The target is the probable 3-mercaptopyruvate sulfurtransferase Tum1 of Schizosaccharomyces pombe: MFSVGKKISFILPIKGVLQKLKDNAQKTVLLDATWYLPTDTKNGKKEYLESRLPGAQYFDIDEAKDHKNPLPHMLPPADEFASYVGKLGIDRNTNVIIYDRKGFFSSPRVFWTFKVFGHEHVFLFPNAFNAWKTEGLELETGEPRTPKPVVYEGAKLNKDLVASFDDIVKVIESPDAAGVHIVDARAHERFLGNVPESRPGLASGHIPTSINIPFTETTAAGITAPKPEEDLEKVFSSHGLTDKSVPIITSCGSGVTASVLFAALKECGFKDVRVYDESWSGYGKRANEDSSLLATGP

The starting design was an 80-residue minibinder: DKYVRIRISGVDPELLRKFAEEVQRIAEKYGVKVEIYVDGDTIEITLRGLSEDTAEWLILELRFLAYEMGIKVEVEFRKE

Structure prediction before any mutation:
Amino acid sequence: MFSVGKKISFILPIKGVLQKLKDNAQKTVLLDATWYLPTDTKNGKKEYLESRLPGAQYFDIDEAKDHKNPLPHMLPPADEFASYVGKLGIDRNTNVIIYDRKGFFSSPRVFWTFKVFGHEHVFLFPNAFNAWKTEGLELETGEPRTPKPVVYEGAKLNKDLVASFDDIVKVIESPDAAGVHIVDARAHERFLGNVPESRPGLASGHIPTSINIPFTETTAAGITAPKPEEDLEKVFSSHGLTDKSVPIITSCGSGVTASVLFAALKECGFKDVRVYDESWSGYGKRANEDSSLLATGP
Amino acid sequence: DKYVRIRISGVDPELLRKFAEEVQRIAEKYGVKVEIYVDGDTIEITLRGLSEDTAEWLILELRFLAYEMGIKVEVEFRKE
């Protein structure tokens, strides 16, 4: 067995999850990050209140956000992040294991959020409910457990994991000097500009120089789990992403599925990956007002 | 057979027409059959001839489309 320089995976199978839950040396908190589109009849908080993995706390992507920003799902201020997760019983030394009921859809967004604020002990648990049931373990029902609030110290935004609009502009204005890949997780037809955007004022198309990797190319069994690392590497190499030292910025509609690509890229060992948090919700308006910001087609 | 069904009501007719046009473009991309039933201000779109994997991707794309257009939709996937 050869393991020198091997990365430690943050994507845990059920054995790894159970090992951390049994570890008395470090507190572990399970987070249910289930999120559905506003147009969906399902509600993640309601489902959590009915049943959950034992002891899981709910992380509400629509509550833990920048409430002063009209764009969807923007990162909260660091002090508000700290207050929010502290109420869930999470401090800097807590292992945080994140799942969502779809499997591998909204949990990567929450994973990225923890990484952005400097929380290193954070992990993803894809396909959690099926894995739990297959292991013969019971779900928790009834009233959720009430965590004892703690103080979360040292939350500070890590600019190395977040791209701003200005970062995007620098890339498209000097593509040779930038050496950065912008990767769009949206459906191919939206990337091409072949379908109109639903909201007035958003351009149809993509960020110039960007490449399209719809996030479902990185998932298996629909969206229940990421593909194995070998298959992820094939997906990325087929799109020209072979040099793991080249900086990557992921984008999508509102930052949720861009975080799926973030997690998949990091699992494959890409060293410098950032999420463009505004994504098309912010960029598309600017591109409608300034055609130099817009590309269409392949 | 498997199908994806979308139900929409109480939506401005022009917006509904644009949504239906986009659904037809998405259906063509996936090679699926589209059946559209309209009753007053209610539309029911049924997409047939798809695998489970295609249905998962299709549902996600349709939900993103509806979200971006400000349309509340009910989407279901069924096996007859």

The site on the target consisted mostly of loops. It offered nonpolar surface at Tyr36, Leu37, Phe105, Ala187, Phe215 and Ile223, small residues at Ala221 and Gly222, and charges at Asp40, Lys102, Glu189 and Arg190. All structures and outcomes described here were predicted by a model, and none was measured. The starting design could not be placed on the target with confidence.

## Step 1: positions 18, 22 and 69

The binder received tyrosine in place of Lys18 and leucine in place of Glu22, both in helix 1, and leucine in place of Met69 in helix 2. None of the old residues had reliable contacts. The variant scored as poorly as the start and still had no dependable placement, so the mutations were dropped.

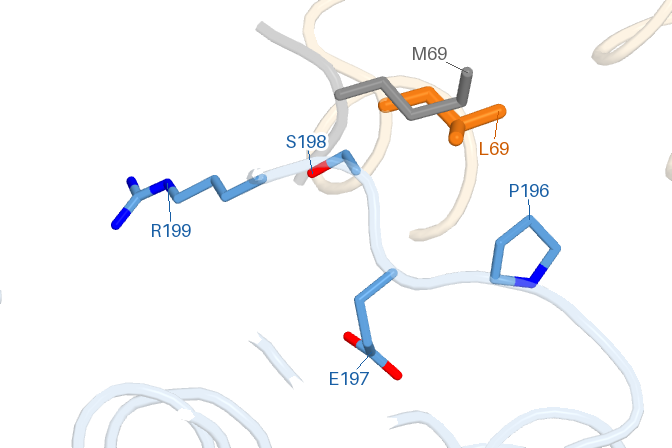
Leucine (orange) in place of the binder's Met69 (gray), with target residues Pro196 to Arg199 in blue. These views use one predicted model apiece and draw its polar contacts as dashes; some don't hold up in repeat predictions, and the text doesn't count them.

## Step 2: positions 64 and 69

Tyrosine in place of Phe64 was paired with leucine in place of Met69, both in helix 2 of the unplaced starting design. The modelled interface improved greatly, making this the best design so far. Tyr64 lay against the target's Phe105, Phe215 and Thr216, and Leu69 against its Glu189. Seating a ring in that aromatic patch probably helped anchor the helix, though the contacts did not show why phenylalanine had not done so.

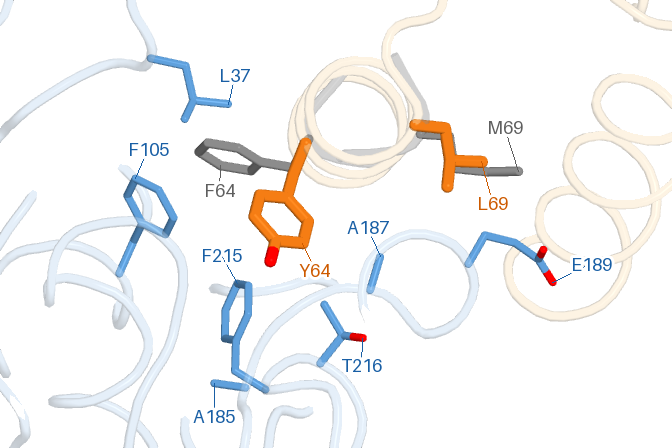
Tyrosine in place of Phe64 and leucine in place of Met69, near target Phe105, Glu189, Phe215 and Thr216, with the old binder laid onto the new pose.

## Step 3: positions 60, 64 and 75

This step put tyrosine in place of Leu60, tryptophan in place of Tyr64 and isoleucine in place of Val75. Leu60 had touched the target's Lys102 and Ile223, Tyr64 had occupied the aromatic patch, and Val75, in strand 4, had no lasting contact. The variant scored far below the best design so far and was discarded. Its position became uncertain, and no single mutation could be blamed.

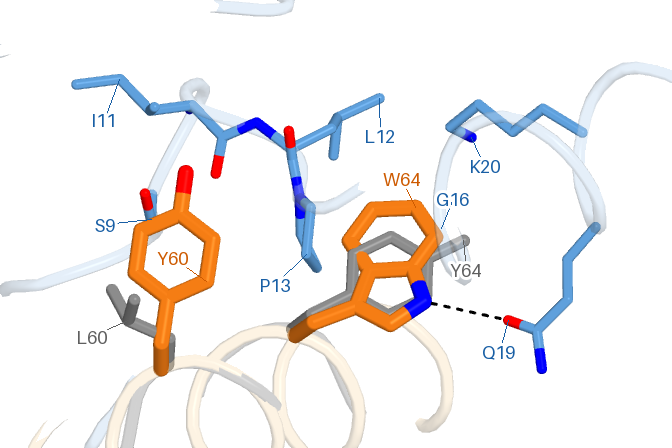
Tryptophan in place of Tyr64 and tyrosine in place of Leu60, near target Ile11, Leu12 and Pro13, with the old binder superposed on the new pose.

## Step 4: positions 61 and 64

Helix 2 took tyrosine in place of Glu61 and tryptophan in place of Tyr64. Glu61 had only grazed the target's Thr216 and Gly222, beside the patch holding Tyr64. Predicted affinity increased sharply, and both mutations were kept.

Tyr61 rested on target Thr216 and Gly222, while Trp64 held the patch and reached target Ala187. Along the helix, Glu56 gained a salt bridge to target Lys102, Trp57 met target Gly222, and Leu60 met target Tyr36. The larger side chains plausibly filled the site better and settled the whole helix, but their shares could not be separated.

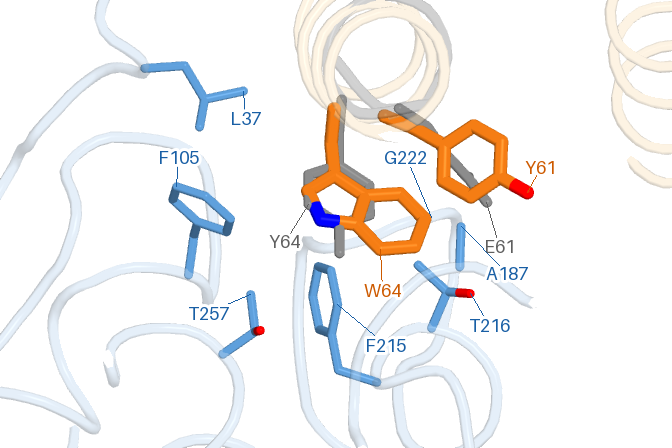
Tryptophan in place of Tyr64 and tyrosine in place of Glu61, with target Phe105, Ala187, Phe215, Thr216 and Gly222.

## Step 5: positions 61, 64 and 67

The mutations were glutamate in place of Tyr61 and phenylalanine in place of both Trp64 and Tyr67. The first two residues had made the contacts just described, and Tyr67 had covered the target's Leu37, Pro38 and Thr39. The result was a far poorer predicted binder, with no reliable placement, and was set aside. Changing three aromatic contacts at once may have removed too much packing.

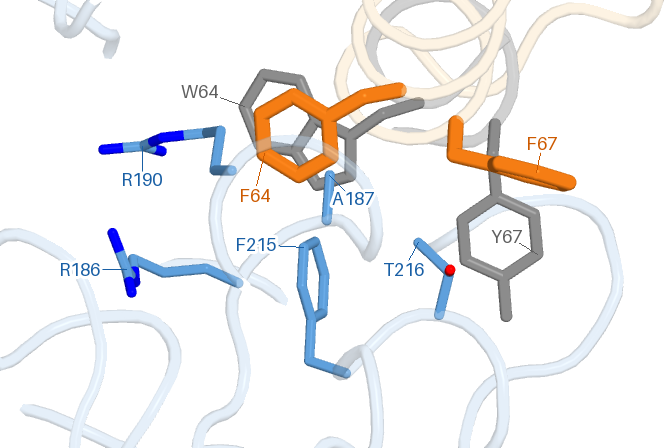
Phenylalanine in place of Trp64 and Tyr67, near target Arg186, Arg190 and Phe215, with the old binder overlaid on the new pose.

## Step 6: positions 24, 60 and 61

Isoleucine in place of Gln24 came with phenylalanine in place of Leu60 and glutamate in place of Tyr61. Gln24, in helix 1, had no regular partner; Leu60 had touched target Tyr36 and Ile223, and Tyr61 target Thr216 and Gly222. The predicted effect was strongly negative, and nothing was kept. The binder lost its defined position despite retaining Trp64, suggesting that this residue could not hold it alone.

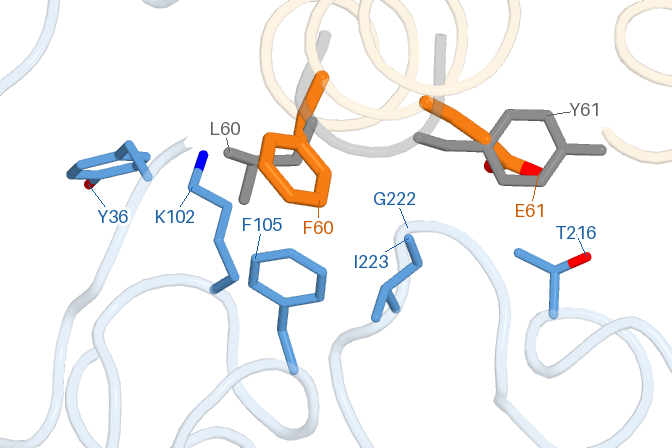
Phenylalanine in place of Leu60 and glutamate in place of Tyr61, with target Tyr36, Thr216, Gly222 and Ile223.

## Step 7: positions 57, 61 and 64

This variant carried phenylalanine in place of both Trp57 and Trp64, and glutamate in place of Tyr61. Trp57 had lain along the target's Ala221, Gly222 and Thr224, with Tyr61 and Trp64 continuing the row into the aromatic patch. The modelled interface deteriorated severely, leaving no trustworthy contacts, and the variant was rejected. Smaller side chains may have covered this stretch too poorly, though the part played by position 57 was unresolved.

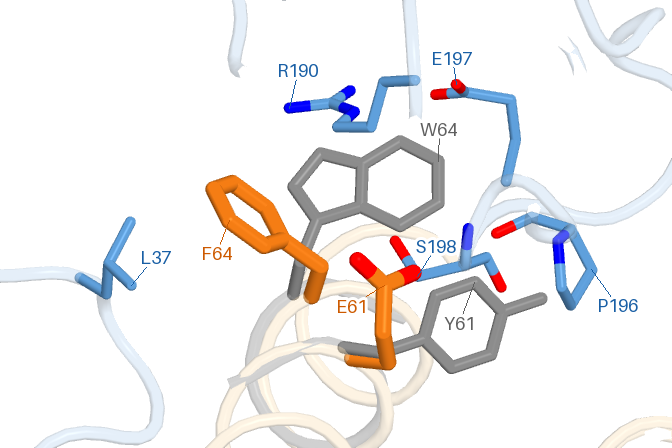
Phenylalanine in place of Trp64 and glutamate in place of Tyr61, near target Leu37, Arg190 and Pro196, with the old binder laid onto the new pose.

## Step 8: positions 61 and 64

Glutamate in place of Tyr61 and phenylalanine in place of Trp64 were now the only mutations, affecting the binder's contacts from target Gly222 to Phe105. Predicted affinity decreased steeply, no convincing placement remained, and the step 4 design stood.

This variant differed from the step 2 design only in having phenylalanine rather than tyrosine at 64, so that position mattered in itself. The extra reach or polar group of tyrosine and tryptophan may suit the patch, although neither showed a hydrogen bond to the target.

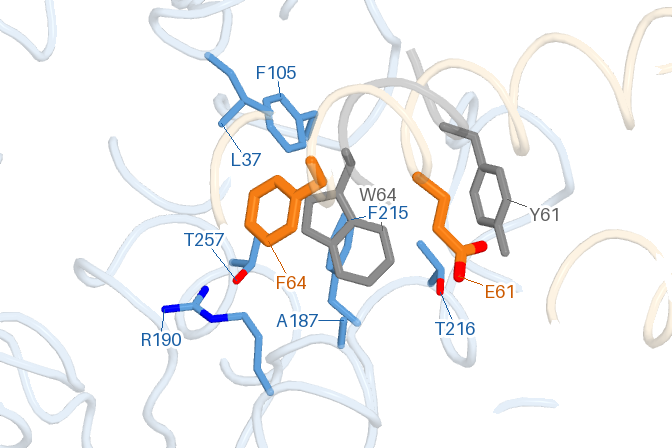
Phenylalanine in place of Trp64 and glutamate in place of Tyr61, with target Phe105, Ala187, Phe215 and Thr216.

## Step 9: positions 29 and 60

The binder received glutamate in place of Lys29, a helix 1 residue without steady contacts, and phenylalanine in place of Leu60, which had touched target Tyr36 and Ile223. It scored about level with the best design so far and was not adopted.

Phe60 added target Lys102 and Phe105, Tyr61 reached target Ile223, and Glu29 brushed target Ala221. However, the binder's Glu56 lost its salt bridge and Trp57 lost some packing, so gains and losses may have cancelled. Tolerance of Phe60 here made Glu61 the likelier cause of the decline in step 6.

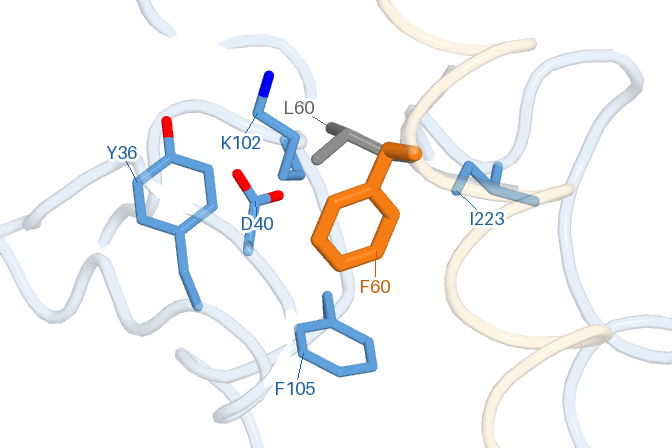
Phenylalanine in place of Leu60, with target Tyr36, Lys102, Phe105 and Ile223.

## Step 10: positions 41, 51 and 53

Glycine in place of Asp41 and aspartate in place of Ser51 changed loop residues with no persistent target contact. Tyrosine in place of Asp53 changed a helix 2 residue that had just skimmed target Asn130. This was a better predicted binder, and all three mutations were carried forward.

Tyr53 hydrogen-bonded to target Asn127 and lay against both Asn127 and Asn130, while the loop residues still made no steady contact. Tyrosine suits such amides, offering a flat ring and a hydroxyl. It was the likeliest contributor, but was never tested alone.

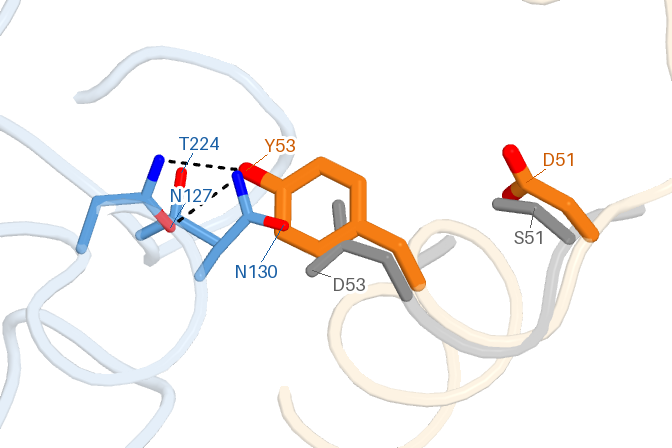
Tyrosine in place of Asp53 and aspartate in place of Ser51, with target Asn127, Asn130 and Thr224.

## Step 11: positions 11, 32 and 44

Methionine in place of Val11 and isoleucine in place of Val32, both in loops, accompanied threonine in place of Glu44 in strand 3. None of the old residues had consistently touched the target. Predicted affinity was essentially unchanged, and the mutations were left behind. The new residues found no steady partners either. The binder's Glu56 lost hold of target Lys102, and Tyr53 its packing against target Asn127, at no evident net cost.

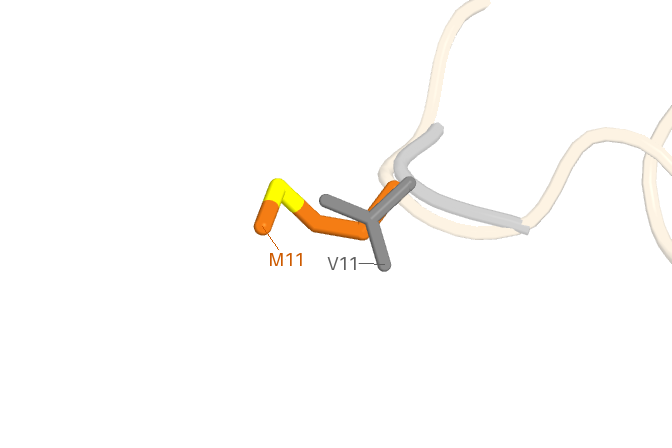
Methionine in place of Val11, with no target residue near enough to draw.

## Step 12: position 44

Threonine in place of Glu44 was tried alone, at a strand position with no regular target partner. The variant scored far below the best design so far, could no longer be placed reliably, and was dropped. The contacts did not explain this, particularly as the same mutation had been tolerated alongside two others in step 11.

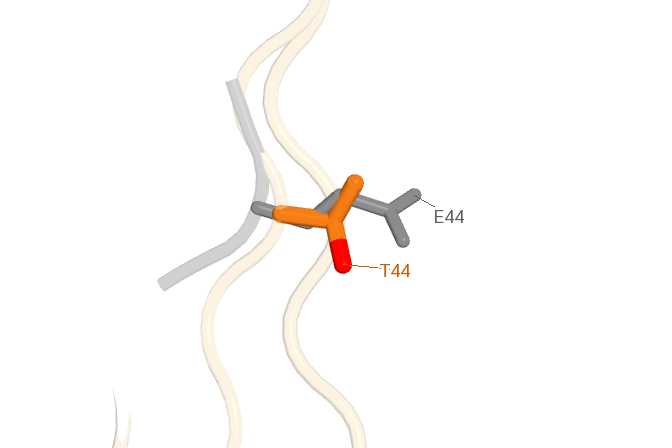
Threonine in place of Glu44, with the old binder superposed on the new pose and no target residue close enough to show.

## Step 13: position 68

Helix 2 took glutamine in place of Glu68. The glutamate had sat against the target's Ala187 and Arg190, hydrogen-bonding to the backbone of the former and forming a salt bridge with the latter. The predicted effect was large and negative, so Glu68 stayed. With glutamine the binder had no dependable position. Since glutamine is similar in size but neutral, the negative charge was probably what mattered.

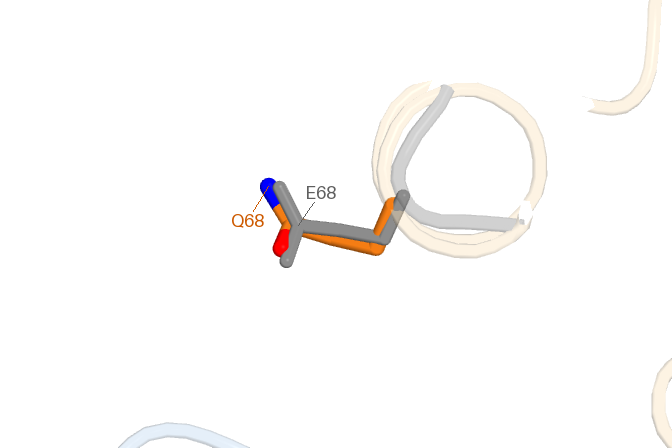
Glutamine in place of Glu68, with the old binder overlaid on the new pose and no target residue within drawing range.

## Step 14: position 60

Phenylalanine in place of Leu60 was the sole mutation, where leucine had touched target Tyr36, Lys102 and Ile223. The predicted effect was neutral, and leucine was retained.

The ring kept those partners and added target Phe105. The binder's Tyr30 and Tyr53 gained hydrogen bonds to the target's Gly222 backbone and Thr224, respectively, while its Glu56, Trp57 and Tyr61 each lost some packing. The larger residue seemed to redistribute contacts without improving the overall fit.

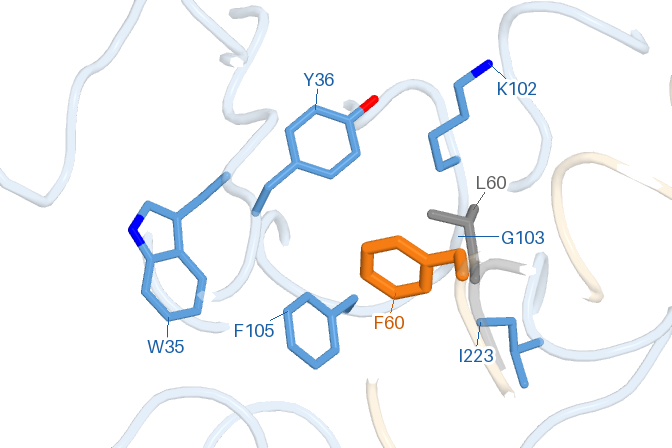
Phenylalanine in place of Leu60, with target Trp35, Tyr36, Lys102, Phe105 and Ile223.

## Step 15: positions 12 and 60

Asparagine in place of Asp12 was combined with phenylalanine in place of Leu60. Asp12, in a loop, had lightly touched target Asn194, and Leu60 had the same partners as before. The modelled interface neither improved nor deteriorated appreciably, and neither mutation was kept. Asn12 remained marginal, and contacts shifted much as in step 14, suggesting that the charge at position 12 mattered little.

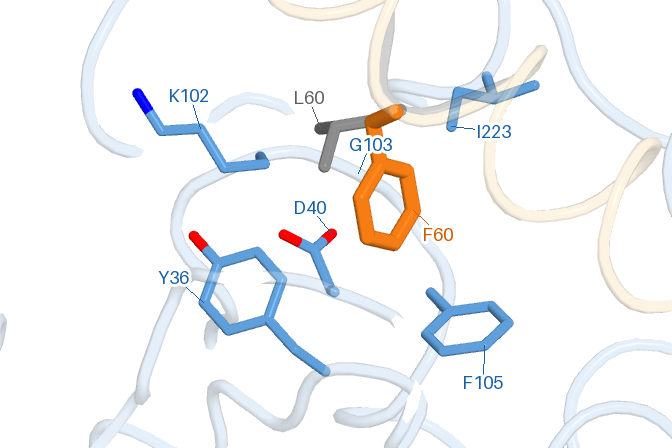
Phenylalanine in place of Leu60, with target Tyr36, Asp40, Lys102, Phe105 and Ile223.

## The resulting design and what the target favored

The best design overall came from step 10: DKYVRIRISGVDPELLRKFAEEVQRIAEKYGVKVEIYVDGGTIEITLRGLDEYTAEWLILYLRWLAYELGIKVEVEFRKE

It differed from the start by Gly41, Asp51, Tyr53, Tyr61, Trp64 and Leu69, and was a far better predicted binder, with a confidently modelled interface.

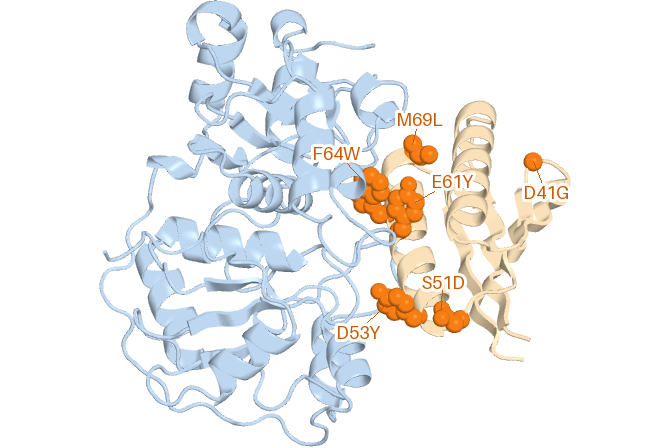
The whole final complex, with the target pale blue, the binder pale orange and side chains that differ from the start as orange spheres.

The predictions favored a largely aromatic face on the binder's helix 2. At its center were Trp64, against target Leu37, Phe105, Ala187, Phe215 and Thr216, and Tyr61, over target Thr216 and Gly222. Trp57 and Tyr67 covered neighboring target loops, and Tyr53 supplied a ring and a hydrogen bond at target Asn127. Position 60 accepted leucine or phenylalanine about equally.

Complementary charges surrounded this face. The best supported was the binder's Glu68, opposite target Arg190. Its Lys18 and Arg63 paired with target Glu189 and Asp40 but were not tested individually, and the bridge from Glu56 to target Lys102 appeared more dispensable. The binder's Leu15 and Leu69 added packing at target Glu189, and Tyr30 hydrogen-bonded to the backbone of target Ala221.

The predictions argued against neutralizing Glu68, using phenylalanine at 64, or returning to glutamate at 61, though that reversal was only seen alongside other mutations. They also disfavored threonine alone at 44, so even positions without target contacts could not be assumed safe to change.